User: A phenylalanine sits in a loop of acylphosphatase, in the middle of the site this minibinder is modelled against. How do substitutions in the binder affect the pairing?

Target: MPTARFIVSGRVQGVFYRASTHGQALALGVAGHARNRPDGSVEVLACGTAEALDALERWLHQGPSAARVETVSREDLPEQDLHGFHTG

Starting binder: MTLKEVFAKELREDFGNKEEKGKELIKFFRGELRKGNIEPVRIAAELVVDEGVSEEALKEMLEIARTELRNPRAERIVREAIERFRRRLQ

Predicted starting complex, target first:
Amino acid sequence: MPTARFIVSGRVQGVFYRASTHGQALALGVAGHARNRPDGSVEVLACGTAEALDALERWLHQGPSAARVETVSREDLPEQDLHGFHTG
Amino acid sequence: MTLKEVFAKELREDFGNKEEKGKELIKFFRGELRKGNIEPVRIAAELVVDEGVSEEALKEMLEIARTELRNPRAERIVREAIERFRRRLQ
């Protein structure tokens, strides 16, 4: 299935960004993970239909209400077969 | 892991005490309720109970739901959370 990695910068840690991303991934049928990085960004690995990945990307630019998203970078990866969404 | 458990894990990782947890849960509650997102609103109120934060945090959420944003569904959610919080103290 289509697979992408997103790096989200801004005020995105300590604002429920990962948990809110998890909720969006479940709603979209996207597998992968959301993880805090030491530099304050959030990494999102996403595996799903191309349409689901595009929808997730649009949401990642907004995030939950307390988030202030500055950038969302996207790197398309080789297709993968991932199951479930994880937060760590 | 349920979505509420995912939020609980993040809350515990990011905040060290009940006062900080309460402040962030109230902030999240208000913001998501303004957007009309009822599931995150329910999760926030339930986490105040589950994490033993305070009845005062729930009363603040109640004022937001009842008076500031005038949302009857959120008001019912918070009133149920207050009742559950009080039962845990007994």
């Amino acid at each position: 299935m289509p697979t992408a990695r997103f790096i989200v910068s801004g005020r995105v840690q300590g604002v429920f960004y990962r948990a809110s991303t998890h909720g969006q991934a479940l709603a979209l049928g996207v597998a992968g993970h959301a993880r805090n990085r030491p530099d304050g960004s959030v990494e999102v690995l996403a595996c799903g239909t191309a349409e689901a990945l595009d929808a997730l990307e649009r949401w990642l630019h907004q995030g939950p209400s307390a988030a202030r998203v500055e950038t969302v970078s996207r790197e398309d990866l080789p297709e993968q077969d991932l199951h479930g969404f994880h937060t760590g | 892991m349920t979505l509420k458990e995912v939020f609980a894990k993040e809350l515990r990782e990011d905040f060290g005490n009940k006062e900080e947890k309460g402040k962030e849960l109230i902030k999240f509650f208000r913001g998501e309720l303004r957007k009309g997102n009822i599931e995150p609103v329910r999760i926030a109120a339930e986490l105040v109970v589950d994490e033993g934060v305070s009845e005062e945090a729930l009363k603040e959420m109640l004022e937001i739901a009842r008076t500031e944003l005038r949302n009857p569904r959120a008001e019912r959610i918070v009133r149920e959370a207050i009742e559950r919080f009080r039962r845990r103290l007994q």

Advisor: Every structure and binding effect described here is computed, not measured. That residue is the target's Phe16. The binder's first helix lies across it and the neighbouring Arg18 and Ala19, while its second helix reaches the target loop containing Ser65.

User: What does p.Phe28Leu do in the second helix?

Advisor: It ranks about the same, so the starting design stays. Leucine rests against the target's Phe16 as phenylalanine does, suggesting that this contact needs a hydrophobic side chain but not necessarily a ring.

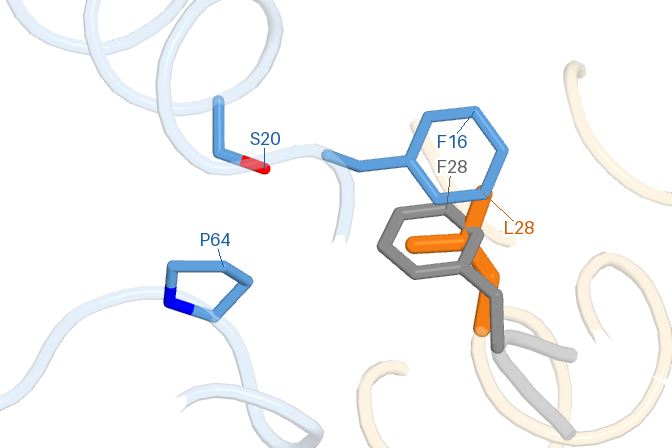
The binder's p.Phe28Leu, old side chain gray and new orange, is shown with target Phe16, Ser20 and Pro64 in blue. These views use one predicted model apiece and draw its polar contacts as dashes; the discussion ignores those that don't recur across predictions.

User: And the same exchange in the first helix, p.Phe7Leu?

Advisor: Computed binding goes down sharply. The binder's Phe7 lies against target Phe16 and Ala19, and leucine may fill that space poorly. The variant cannot be placed reliably on the target, however, so its contacts are unknown.

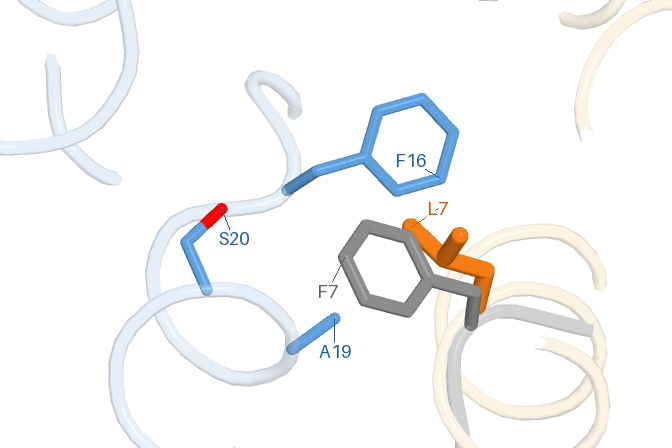
Target Phe16, Ala19 and Ser20 appear around p.Phe7Leu.

User: What about p.Glu32Lys, in the second helix?

Advisor: This variant is predicted to bind more weakly. Glutamate hydrogen-bonds to the backbone and side chain of target Ser65, whereas lysine finds no lasting partner. Contacts shift elsewhere too: binder Asp14 gains a bond to target Asn36, but binder Leu3 leaves target His22 and Gly23.

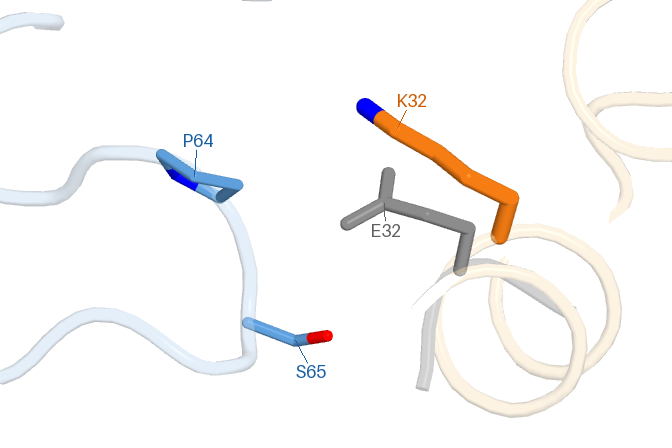
The substitution p.Glu32Lys is shown beside target Pro64 and Ser65.

User: How does p.Glu32His fare?

Advisor: It ranks lower than the starting design. The bonds to target Ser65 again disappear, and binder Lys35 loses its hold on target Gly63 and Ser65. Histidine apparently cannot replace the carboxylate as a hydrogen-bond acceptor here.

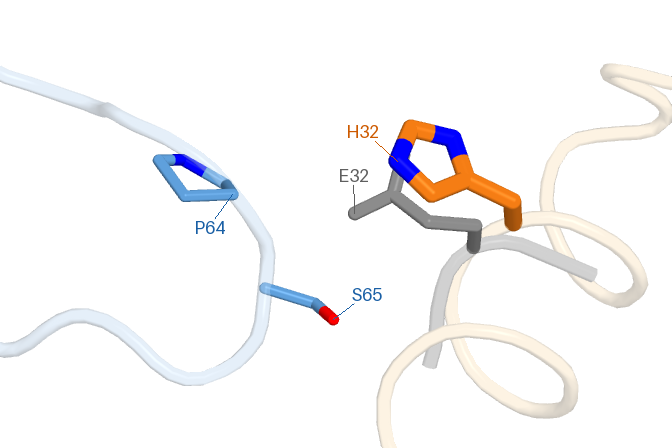
Target Pro64 and Ser65 are drawn with p.Glu32His.

User: One turn along that helix, what does p.Lys35Arg do?

Advisor: Computed binding goes up, making this the best design so far, and Arg35 is carried forward. Arginine keeps lysine's backbone bond to target Gly63 and its contact with Ser65, and also lies against Gln62. Its broad, flat guanidinium group plausibly covers more of this surface.

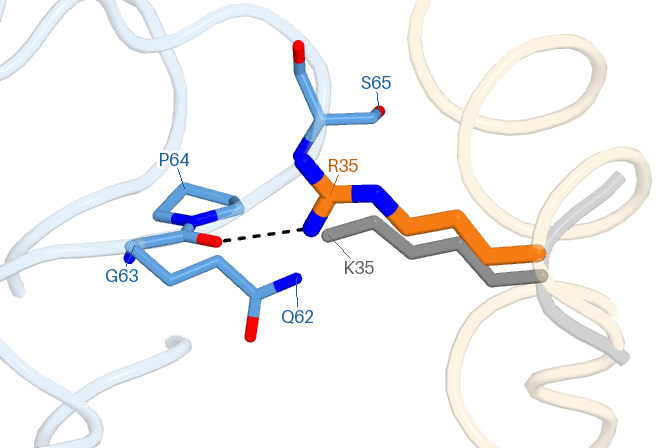
Here p.Lys35Arg appears with target Gln62, Gly63, Pro64 and Ser65.

User: What happens with p.Glu19Arg, earlier in the second helix?

Advisor: The ranking is essentially unchanged, and the substitution is not kept. Neither side chain makes lasting contact with the target, which probably explains why reversing the charge matters so little.

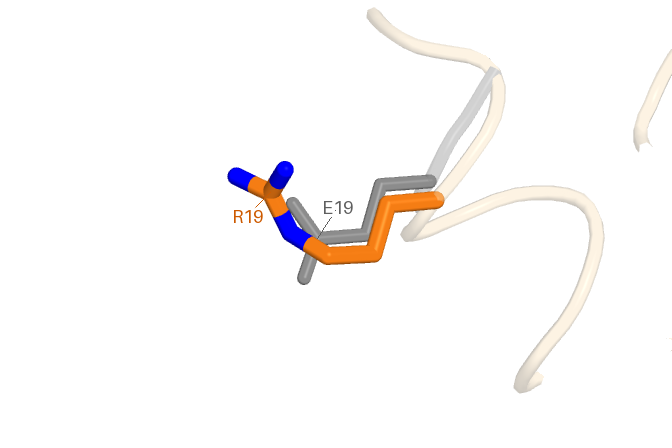
The substitution p.Glu19Arg is shown with no target residue near enough to draw.

User: And p.Leu3Phe, near the start of the first helix?

Advisor: It ranks far lower. Leucine fits against target His22 and Gly23, while phenylalanine touches only Gly23. A rigid ring may be the wrong shape for this stretch of target helix, though the lost contact alone hardly explains so large a drop.

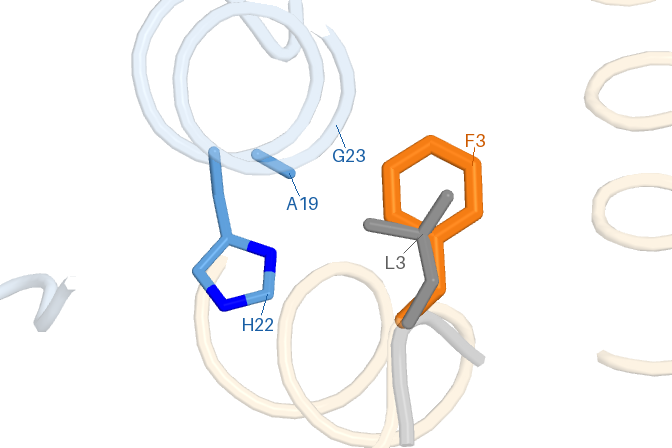
Target Ala19, His22 and Gly23 are shown near p.Leu3Phe.

User: What does p.Glu10Trp do in the same helix?

Advisor: The variant is predicted to bind much more weakly. Glutamate hydrogen-bonds to the target backbone at Phe16 and Ala19, where a helix begins and free NH groups typically welcome a negative charge. Tryptophan loses those bonds, lying against target Arg18, Ala19 and Thr87 and bonding to His22. The binder shifts, and its Leu3 and Val6 lose contacts.

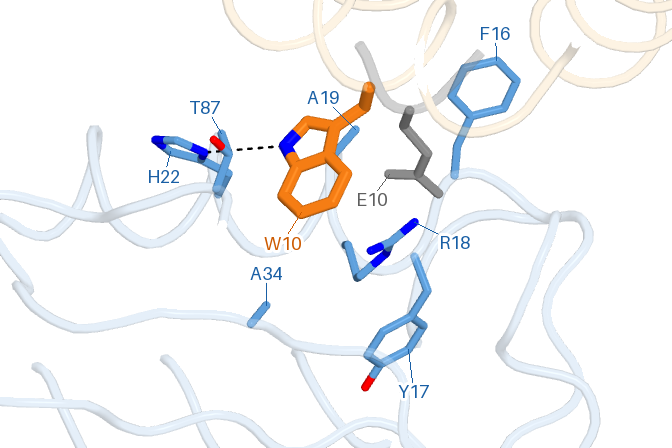
This view of p.Glu10Trp includes target Phe16, Arg18, Ala19, His22 and Thr87.

User: How about p.Lys27Arg, in the second helix?

Advisor: Computed binding holds about level, so lysine stays. Either residue puts a positive charge near the target's Arg11, presumably leaving any repulsion as it is.

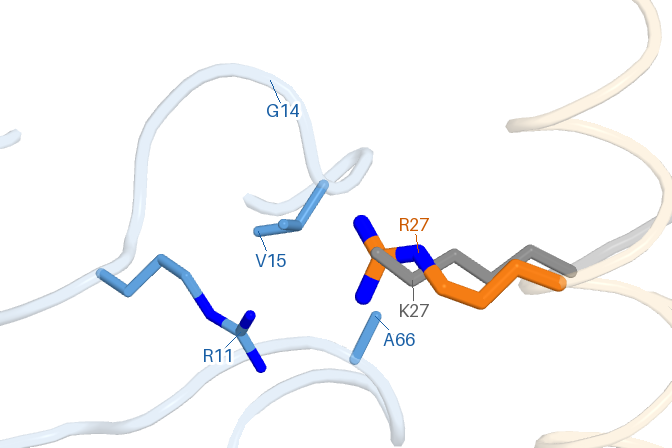
Target Arg11, Gly14, Val15 and Ala66 accompany p.Lys27Arg.

User: What is the result of p.Glu10Arg?

Advisor: Computed binding goes down steeply. Arginine still touches target Phe16 and Arg18, but it gives up the backbone bonds and brings a like charge close to Arg18. Binder Glu13 also loses its salt bridge to that residue. As with tryptophan, surface contact seems unable to replace the carboxylate's bonds.

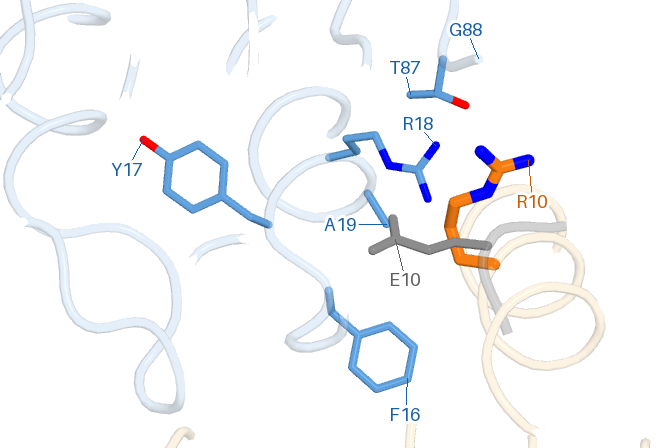
The substitution p.Glu10Arg is drawn with target Phe16, Tyr17, Arg18 and Ala19.

User: And p.Val6Tyr, in the first helix?

Advisor: This one ranks lower. Valine sits against target Ala19 and His22. Tyrosine keeps His22, reaches target His86 and Thr87 and bonds to the backbone of Phe85, but loses Ala19. The compact fit may be worth more than the longer reach.

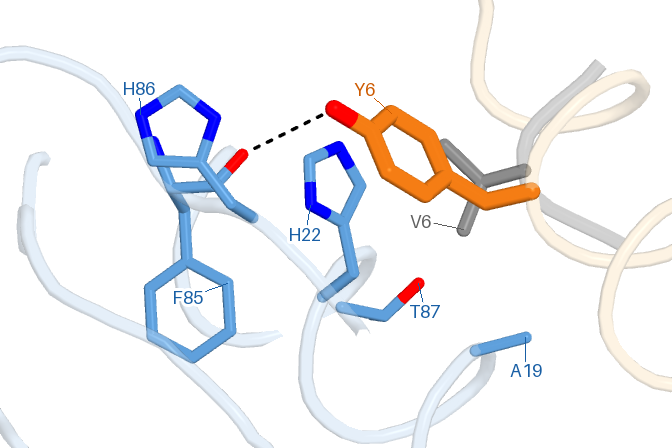
Target Ala19, His22, Phe85, His86 and Thr87 surround p.Val6Tyr.

User: What does p.Glu13Gln change, further along that helix?

Advisor: Predicted binding is about the same, and glutamate stays. A hydrogen bond to target Arg18 replaces the salt bridge, so a neutral polar partner appears sufficient here.

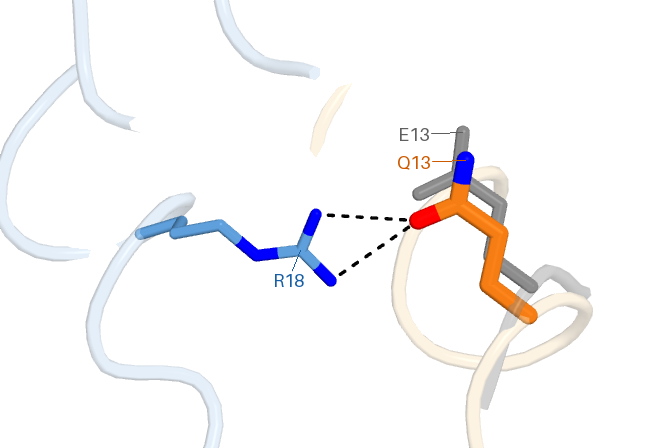
Here p.Glu13Gln is shown beside target Arg18.

User: What about p.Glu24Gly, in the second helix?

Advisor: It is predicted to bind more tightly, so Gly24 joins Arg35 in the best design so far. Glutamate only grazes target Gly14 and Phe16, and glycine only grazes Phe16. The gains lie elsewhere: binder Glu10 adds a bond to the backbone of target Arg18, and binder Asp14 bonds to target Asn36 and the Gly14 backbone, although binder Leu3 loses target His22. Removing the side chain may let those acidic residues settle more closely into the site.

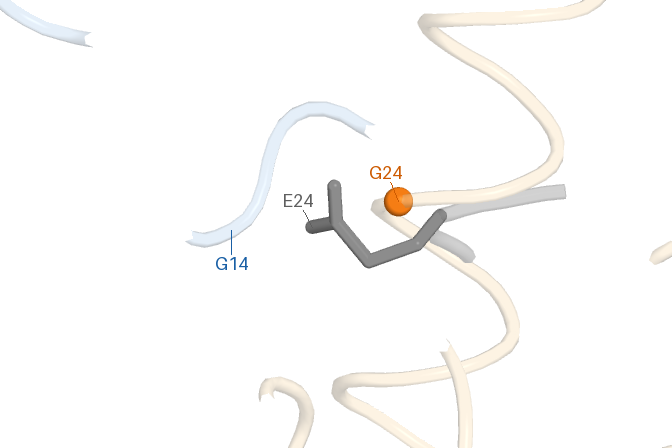
Target Gly14 is drawn next to p.Glu24Gly.

User: With Gly24 in place, how does p.Glu10Trp fare?

Advisor: It ranks far lower here too. Glutamate's backbone bonds now span target Phe16 through Ala19, and tryptophan forfeits them all while resting on Arg18, Ala19 and Thr87. Binder Asp14 also loses its bonds to target Gly14 and Asn36, suggesting that the disruption spreads to neighbours.

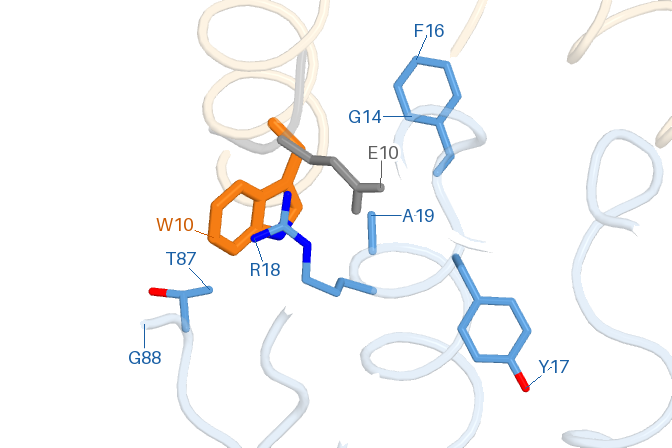
This view of p.Glu10Trp shows target Gly14, Phe16 through Ala19, and Thr87.

User: What does p.Phe15Met do, in the loop between the helices?

Advisor: Computed binding goes down. Phenylalanine covers target Gly14 and Phe16, whereas methionine reaches only Phe16, and binder Phe28 loses touch with target Pro64. A flat ring probably suits the exposed backbone at glycine better than a flexible chain does.

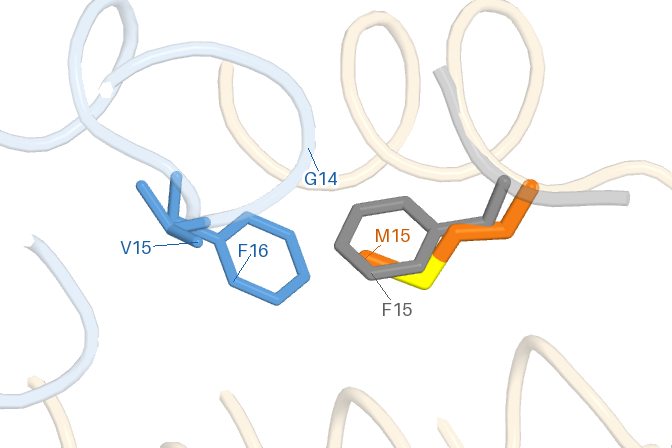
Target Gly14, Val15 and Phe16 appear with p.Phe15Met.

User: And p.Lys27Thr?

Advisor: The ranking hardly moves, so lysine remains. Threonine removes the like charge near target Arg11 but only brushes Ala66, which lysine lies against, and binder Leu3 regains target His22. These effects may cancel, or each may simply be small.

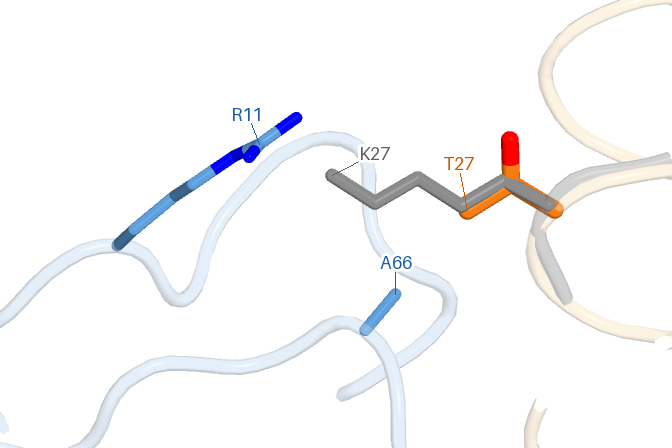
The substitution p.Lys27Thr is shown with target Arg11 and Ala66.

User: How does p.Glu32Asn compare?

Advisor: It is predicted to bind more weakly than the best design so far. Asparagine makes only glancing contact with target Ser65, without glutamate's hydrogen bonds, and binder Phe28 comes away from target Pro64. Although it can accept hydrogen bonds, asparagine is neutral and perhaps too short.

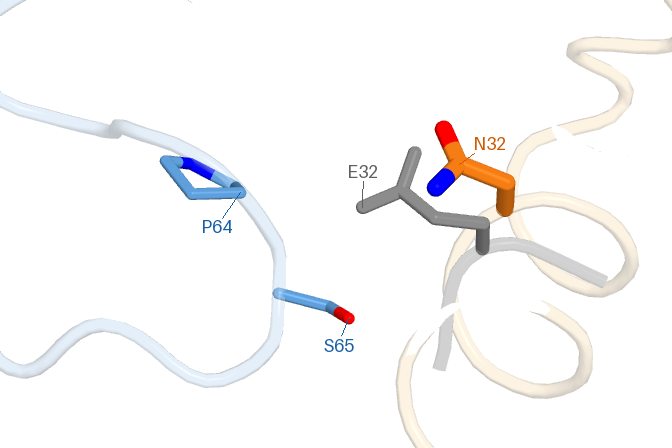
Here p.Glu32Asn appears beside target Pro64 and Ser65.

User: What about p.Glu32Arg?

Advisor: Computed binding goes down a long way. Arginine loses the bonds to target Ser65 and finds no stable alternative. Binder Phe28 loses target Pro64, and binder Arg35 loses target Gln62 and Gly63, which suggests that Glu32 helps seat this whole part of the helix.

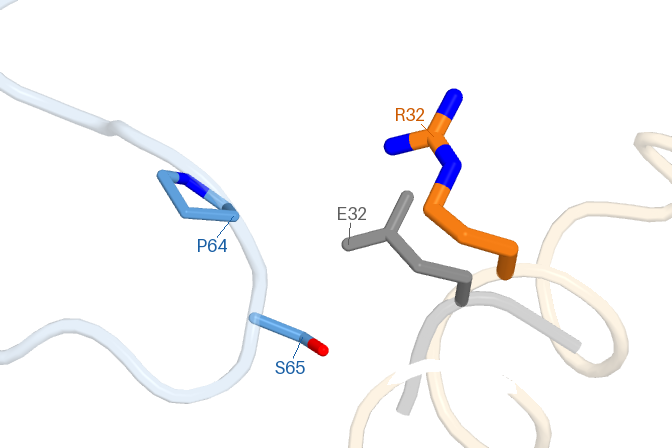
Target Pro64 and Ser65 are shown with p.Glu32Arg.

User: Which design is best overall?

Advisor: The one carrying p.Glu24Gly + p.Lys35Arg, which ranks far higher than the start and has a confidently predicted interface.

Final binder: MTLKEVFAKELREDFGNKEEKGKGLIKFFRGELRRGNIEPVRIAAELVVDEGVSEEALKEMLEIARTELRNPRAERIVREAIERFRRRLQ

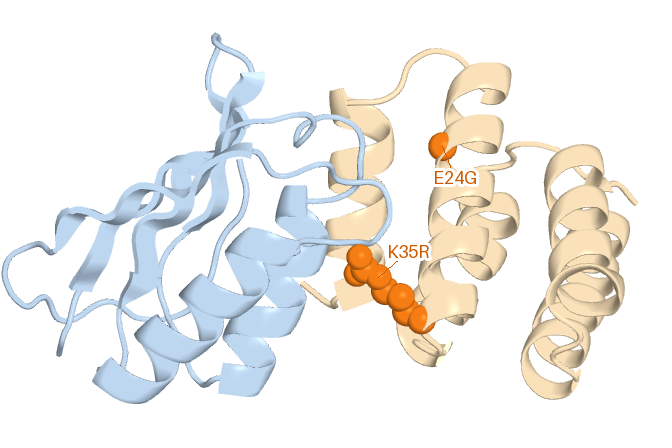
The whole complex is shown with the target pale blue, the binder pale orange and p.Glu24Gly + p.Lys35Arg as orange spheres.

User: So what does this target want from a binder?

Advisor: The predictions favor acidic anchors flanking a hydrophobic patch. Binder Glu10 bonds to the target backbone from Phe16 to Ala19, and binder Glu32 holds target Ser65. Every replacement tried at either position ranks lower. Binder Asp14 joins the network around target Arg18, though no variant tests it.

Around target Phe16, the predictions favor aromatic rings at binder positions 7 and 15, while leucine serves about equally well at 28. They also favor the aliphatic Leu3 and Val6, arginine at 35, and glycine over glutamate at 24. Binder positions 13, 19 and 27 tolerate the substitutions tried. The changes to avoid, by the same predictions, are bulky rings at 3, 6 or 10 and loss of the carboxylate at 10 or 32, whether to a neutral side chain or a positive one.